Engineer: The site features a cysteine paired with another three residues along, a motif typical of metal-binding domains. The target is an HMA domain-containing protein from Pedobacter antarcticus, possibly just one domain of it, and the binder is a 94-residue minibinder.

Target: MAPLENIETLSLPVLGMTCAACAGSVESIIGSQPGVNKAEVNYATQSVKILFRPDQVQPTTFQKAVQSIGYDLILDTESGKEKQSP

Starting binder: SIVMEIIAKALKDLKEIADLIHKGDKKKAEDAAKAEEKSLKAAKKKVKKAAVKEAGGGSPDSPEAQKIIKDAEAALKNIQKNLKELKKEIEKLN

Predicted starting complex, target first:
Amino acid sequence: MAPLENIETLSLPVLGMTCAACAGSVESIIGSQPGVNKAEVNYATQSVKILFRPDQVQPTTFQKAVQSIGYDLILDTESGKEKQSP
Amino acid sequence: SIVMEIIAKALKDLKEIADLIHKGDKKKAEDAAKAEEKSLKAAKKKVKKAAVKEAGGGSPDSPEAQKIIKDAEAALKNIQKNLKELKKEIEKLN
């Protein structure tokens, strides 16, 4: 059991990023949400890694924020669990 | 919030420019980038006014208004930086 400081990590696909500047926009709008420690876009994999406090913010908030600026964030996948072995 | 709406509008404008670049439409991307430069100047002014309202009105010198202004100005500065990157991508188009 790993000790956590109430921080969870998600990596979620982002749709609509067509250049590196788009990555910065997605990082900005997610990172400005209360409870987000860090948002880091990987442009090559078209995904965002979000470190957040699950008692302060929910992934649906990230999706709405990203959609409000013209991108999409995919939350609902059957493999929403991390499949990487520890 | 009004400040976040101003910021989101500016970010959405960047997305539209990026989409035009992706389609290879250099002329429209250039025109949109010029329009966004003007919009960002207006956004800086609007964000100060909106921040005062969100802080409960009154002086922009209040600690609450100043925090909102500082955060919004930092966001707008990053947006300006991203616009400069988009302009470089536009220059790569034929």

How do they meet?

Analyst: Every structure and outcome here is a computed prediction, unverified by measurement. On the binder's first helix, Leu11 rests against target Ser25, Ile29 and Ile69, and Lys12 against Ile69. Binder Lys15 lies along target Gly16, Gly70 and Tyr71, hydrogen-bonding to the Gly70 backbone. Binder Ala18 makes a backbone hydrogen bond to target Thr18, which binder His22 also touches. From the third helix, Asn82 and Leu86 meet target Ala21.

Engineer: Does phenylalanine in place of binder Leu14 weaken or strengthen the association?

Analyst: It strengthens it greatly in the prediction. Leucine only grazes target Ser25, while the ring settles against target Ala21, although binder Leu86 loses its contact there. A broad ring probably covers that small methyl group well. This variant becomes the baseline.

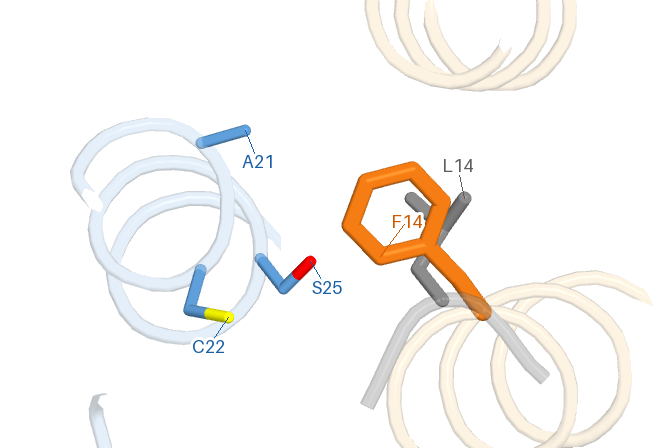
Phenylalanine in place of binder Leu14 near target Ala21, Cys22 and Ser25, with the old side chain gray, the new one orange and target residues blue. These views use one predicted model apiece and draw its polar contacts as dashes; the discussion ignores those that don't recur across predictions.

Engineer: With leucine in place of Lys15, does the binder hold on more tightly?

Analyst: Seemingly not; its predicted grip loosens sharply. Lysine runs along target Gly16, Gly70 and Tyr71, whereas leucine yields no reliable bound arrangement. The shorter, branched chain may lack both the reach and the amino group these loops suit.

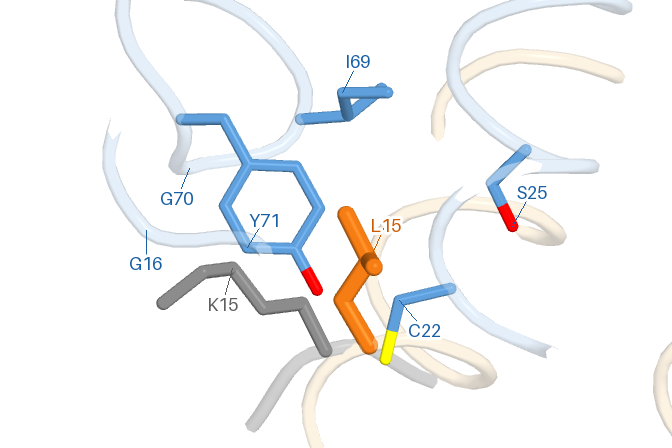
Leucine in place of binder Lys15, with target Gly16, Gly70 and Tyr71.

Engineer: Is the effect of tryptophan in place of binder Ala18 positive, negative or null?

Analyst: Strongly negative for predicted affinity. Alanine brushes target Thr18, Cys19 and Cys22, and with tryptophan the model cannot place the binder confidently. There may be too little room beside the cysteines.

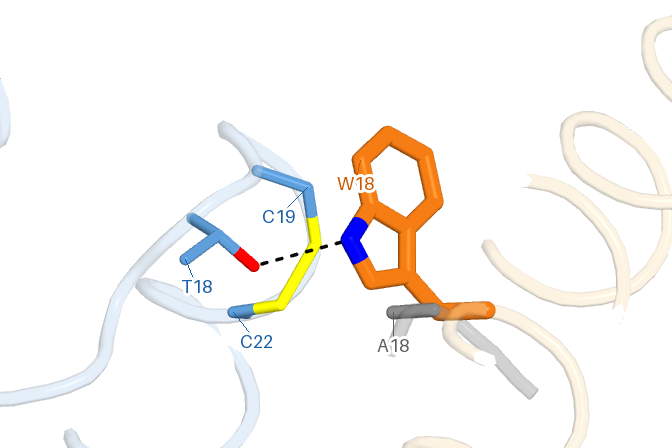
Tryptophan in place of binder Ala18, with target Thr18, Cys19 and Cys22.

Engineer: What happens if we go with glutamate in place of binder Lys15?

Analyst: Predicted binding gets much weaker. No dependable complex replaces lysine's contacts with target Gly16, Gly70 and Tyr71. Glutamate cannot donate a hydrogen bond to a backbone carbonyl, and neither can leucine, which suggests lysine's tip matters as well as its length.

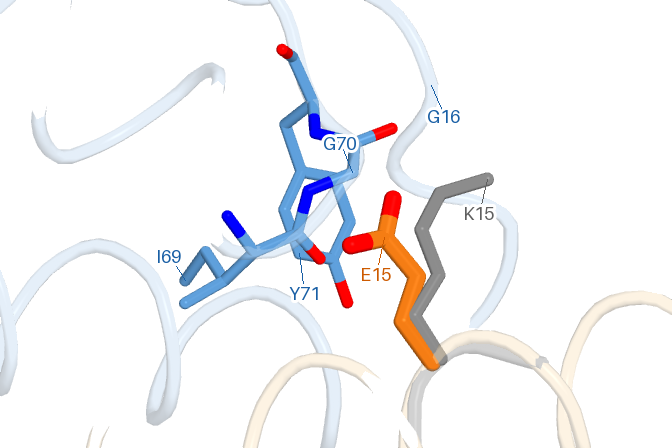
Glutamate in place of binder Lys15, laid onto the baseline's pose, with target Gly16, Gly70 and Tyr71.

Engineer: Does tyrosine in place of binder Asn82 strengthen or weaken the association?

Analyst: It weakens it, by prediction. Both side chains rest on target Ala21, so the contacts don't explain the drop.

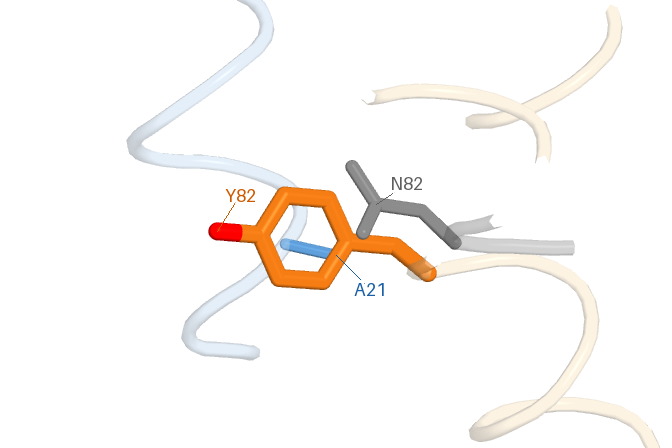
Tyrosine in place of binder Asn82, with target Ala21.

Engineer: Does phenylalanine in place of binder Ala18 give a tighter hold?

Analyst: Apparently not; the modelled hold is far looser. Alanine's light touch on target Thr18, Cys19 and Cys22 gives way to an uncertain placement. Even a ring smaller than tryptophan's seems too much here.

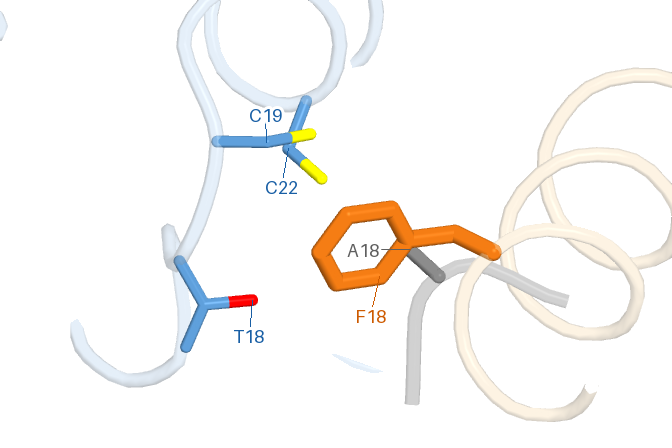
Phenylalanine in place of binder Ala18, with target Thr18, Cys19 and Cys22.

Engineer: What is the effect on affinity of isoleucine in place of binder Ala8?

Analyst: Positive, as computed. Alanine scarcely reaches target Ile29, Ser68 and Ile69, while isoleucine sits firmly against the last two. The added hydrocarbon plausibly fills a gap, outweighing binder Met4's lost contact with target Ser32. This joins Phe14 in the baseline.

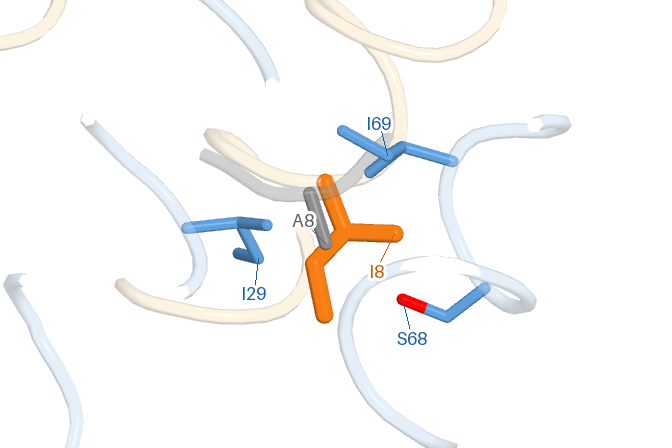
Isoleucine in place of binder Ala8, with target Ile29, Ser68 and Ile69.

Engineer: What happens with glutamate in place of binder Asp61?

Analyst: Nothing really; predicted binding is roughly unchanged. Neither acid makes lasting contact with the target from this loop, so the baseline keeps aspartate.

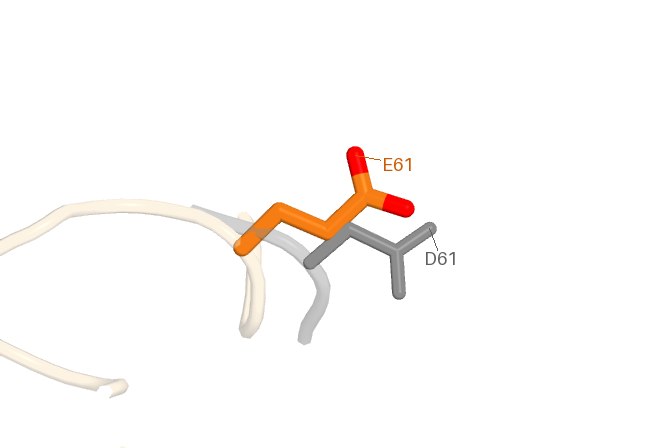
Glutamate in place of binder Asp61, with no target residue close enough to draw.

Engineer: Does lysine in place of binder Ala18 weaken or strengthen the association?

Analyst: It weakens it severely in the model. Where alanine skims target Thr18, Cys19 and Cys22, lysine leaves no trustworthy fit. A flexible, charged chain fares like the two rings, pointing to size as the shared problem.

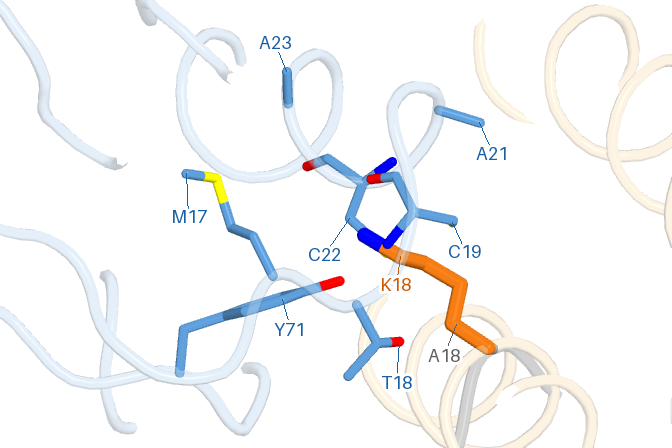
Lysine in place of binder Ala18, laid onto the baseline's pose, with target Thr18, Cys19 and Cys22.

Engineer: Does the variant with tyrosine in place of binder His22 hold on more tightly?

Analyst: Seemingly not; its predicted grip stays similar. Either ring leans on target Thr18, so tyrosine appears to add nothing, and histidine stays.

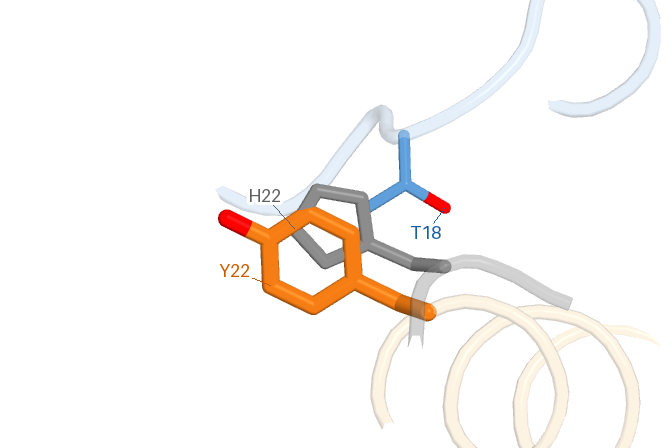
Tyrosine in place of binder His22, with target Thr18.

Engineer: Is leucine in place of binder Ala75 positive, negative or null for affinity?

Analyst: Positive, in the prediction. Alanine on the third helix has no stable target contact, but leucine reaches target Ser28, probably extending the buried surface. The baseline now carries Ile8, Phe14 and Leu75.

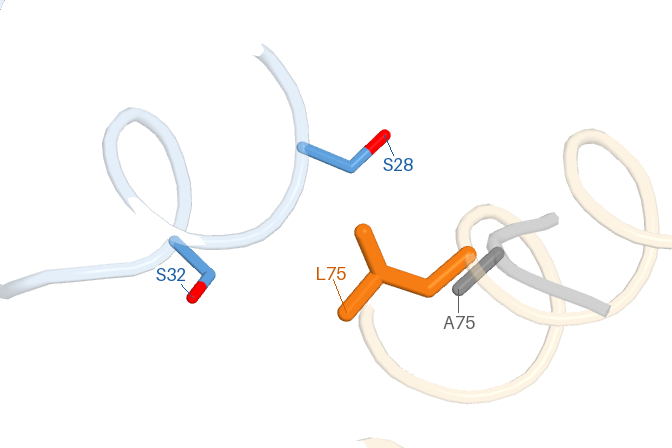
Leucine in place of binder Ala75, with target Ser28 and Ser32.

Engineer: What if we go with asparagine in place of binder Asp19?

Analyst: Expected binding hardly moves. Aspartate's faint touch on target Thr18 disappears, as does binder His22's contact there, while binder Met4 regains target Ser32. The negative charge seems dispensable, but the baseline stands.

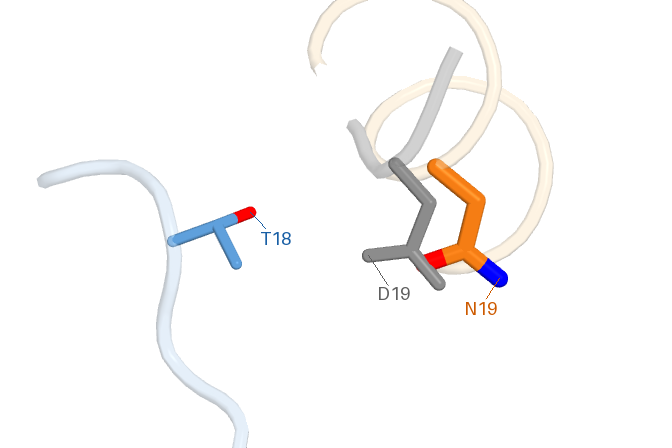
Asparagine in place of binder Asp19, with target Thr18.

Engineer: Does lysine in place of binder Leu11 strengthen or weaken the association?

Analyst: It weakens it greatly, as modelled. Leucine nestles among target Ser25, Ile29 and Ile69, and lysine gives no convincing complex. Burying a charge against two isoleucines is likely costly.

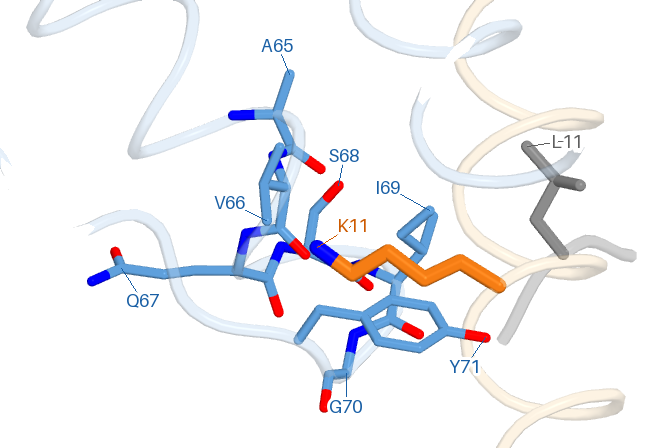
Lysine in place of binder Leu11, laid onto the baseline's pose, with target Ser68, Ile69 and Gly70.

Engineer: Is the hold tighter with tyrosine in place of binder Asp19?

Analyst: Seemingly not; the predicted hold loosens a great deal. Tyrosine loses aspartate's slight contact with target Thr18, and binder His22 comes away too. Asparagine sheds the same contacts harmlessly, so those losses alone don't explain it.

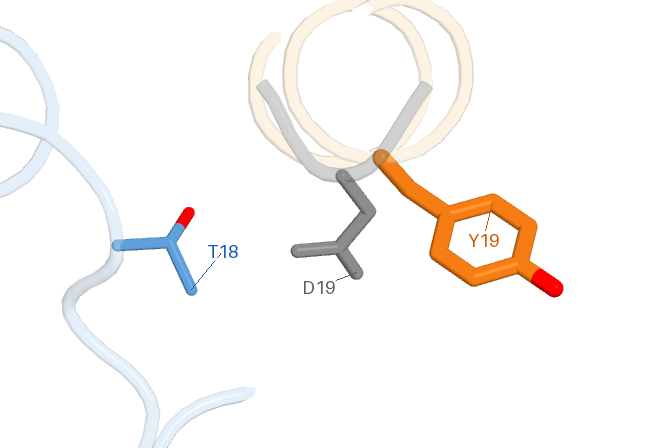
Tyrosine in place of binder Asp19, with target Thr18.

Engineer: What effect does valine in place of binder Lys12 have on affinity?

Analyst: Essentially null, by prediction. Both touch target Ile69, suggesting that lysine's carbon chain matters more here than its charge. The baseline keeps lysine.

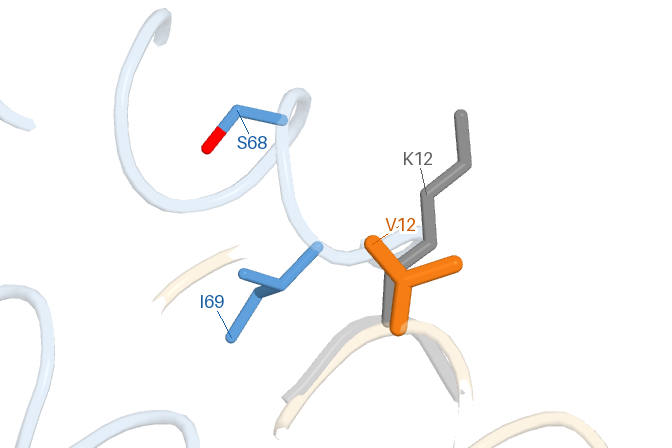
Valine in place of binder Lys12, with target Ser68 and Ile69.

Engineer: What happens to binding with methionine in place of binder Leu11?

Analyst: It is predicted to get weaker. Methionine keeps the contacts with target Ser25, Ile29 and Ile69, and binder Phe14 even gains target Cys22. The contacts don't account for the decline, though leucine's branched shape may fit more snugly.

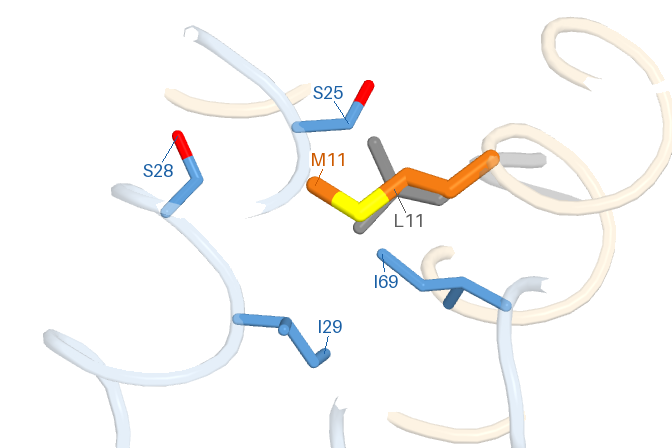
Methionine in place of binder Leu11, with target Ser25, Ser28, Ile29 and Ile69.

Engineer: Does proline in place of binder Leu11 weaken or strengthen the association?

Analyst: The computed association is far weaker. Leucine's seat on target Ser25, Ile29 and Ile69 gives way to no clear binding position. Proline offers less reach and probably disrupts the helix too.

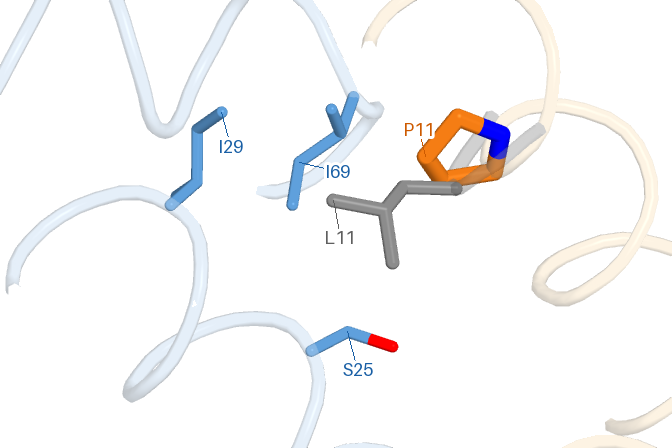
Proline in place of binder Leu11, laid onto the baseline's pose, with target Ser25, Ile29 and Ile69.

Engineer: Does aspartate in place of binder Glu5 tighten the grip?

Analyst: Apparently not; the predicted grip is much the same. Neither residue consistently touches the target, and glutamate stays.

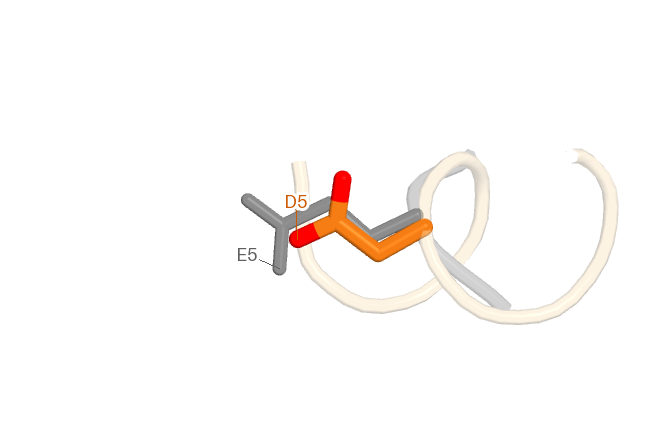
Aspartate in place of binder Glu5, with no target residue close enough to draw.

Engineer: Is the effect of serine in place of binder Leu11 positive, negative or null?

Analyst: Strongly negative for predicted affinity. Without leucine against target Ser25, Ile29 and Ile69, the binder's placement becomes unreliable. Small, polar serine presumably leaves that greasy patch uncovered.

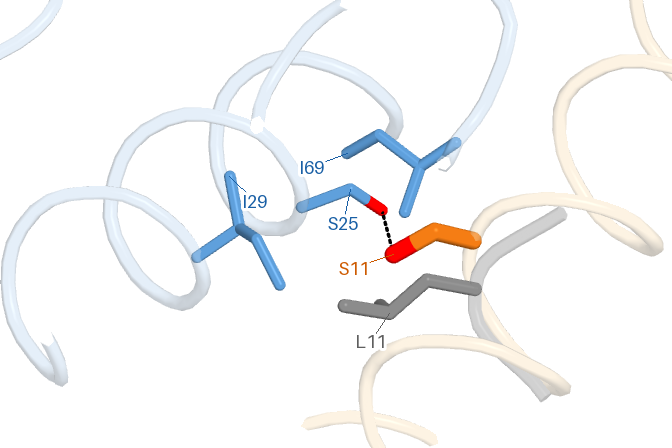
Serine in place of binder Leu11, with target Ser25, Ile29 and Ile69.

Engineer: Which design comes out best?

Analyst: The baseline with isoleucine in place of Ala8, phenylalanine in place of Leu14 and leucine in place of Ala75. It is predicted to bind far better than the start, with a confidently modelled interface in which binder Leu86 again meets target Ala21.

Final binder: SIVMEIIIKALKDFKEIADLIHKGDKKKAEDAAKAEEKSLKAAKKKVKKAAVKEAGGGSPDSPEAQKIIKDAEALLKNIQKNLKELKKEIEKLN

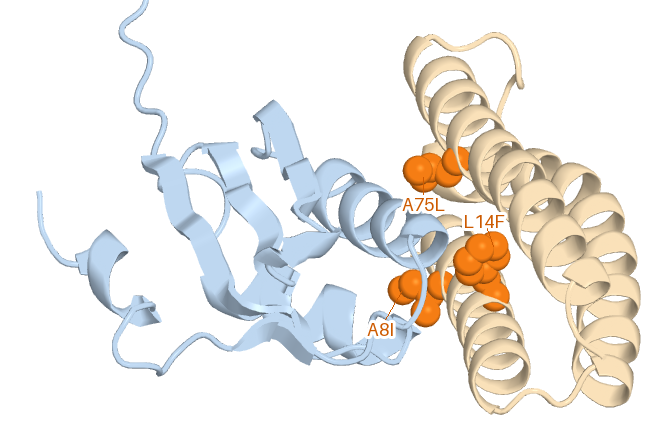
The whole final complex, with the target pale blue, the binder pale orange and the side chains that differ from the start as orange spheres.

Engineer: So what does this target want from a binder?

Analyst: The predictions favor nonpolar side chains against its helices: binder Leu11 on target Ser25, Ile29 and Ile69, flanked by Ile8 on target Ser68 and Ile69 and by Phe14 on target Ala21, with Leu75 reaching target Ser28. They also favor binder Lys15 along target Gly70 and Tyr71, and a small residue, alanine, at binder position 18 beside the cysteines. Binder positions 12 and 22 touch the target but accept valine and tyrosine respectively, and swapping acids at 5 or 61 changes little.

In the binder, the predictions argue against bulk at 18, leucine or glutamate at 15, and tyrosine at 19 or 82. At position 11 they disfavor charged, small polar or helix-breaking residues, and even methionine falls short of leucine.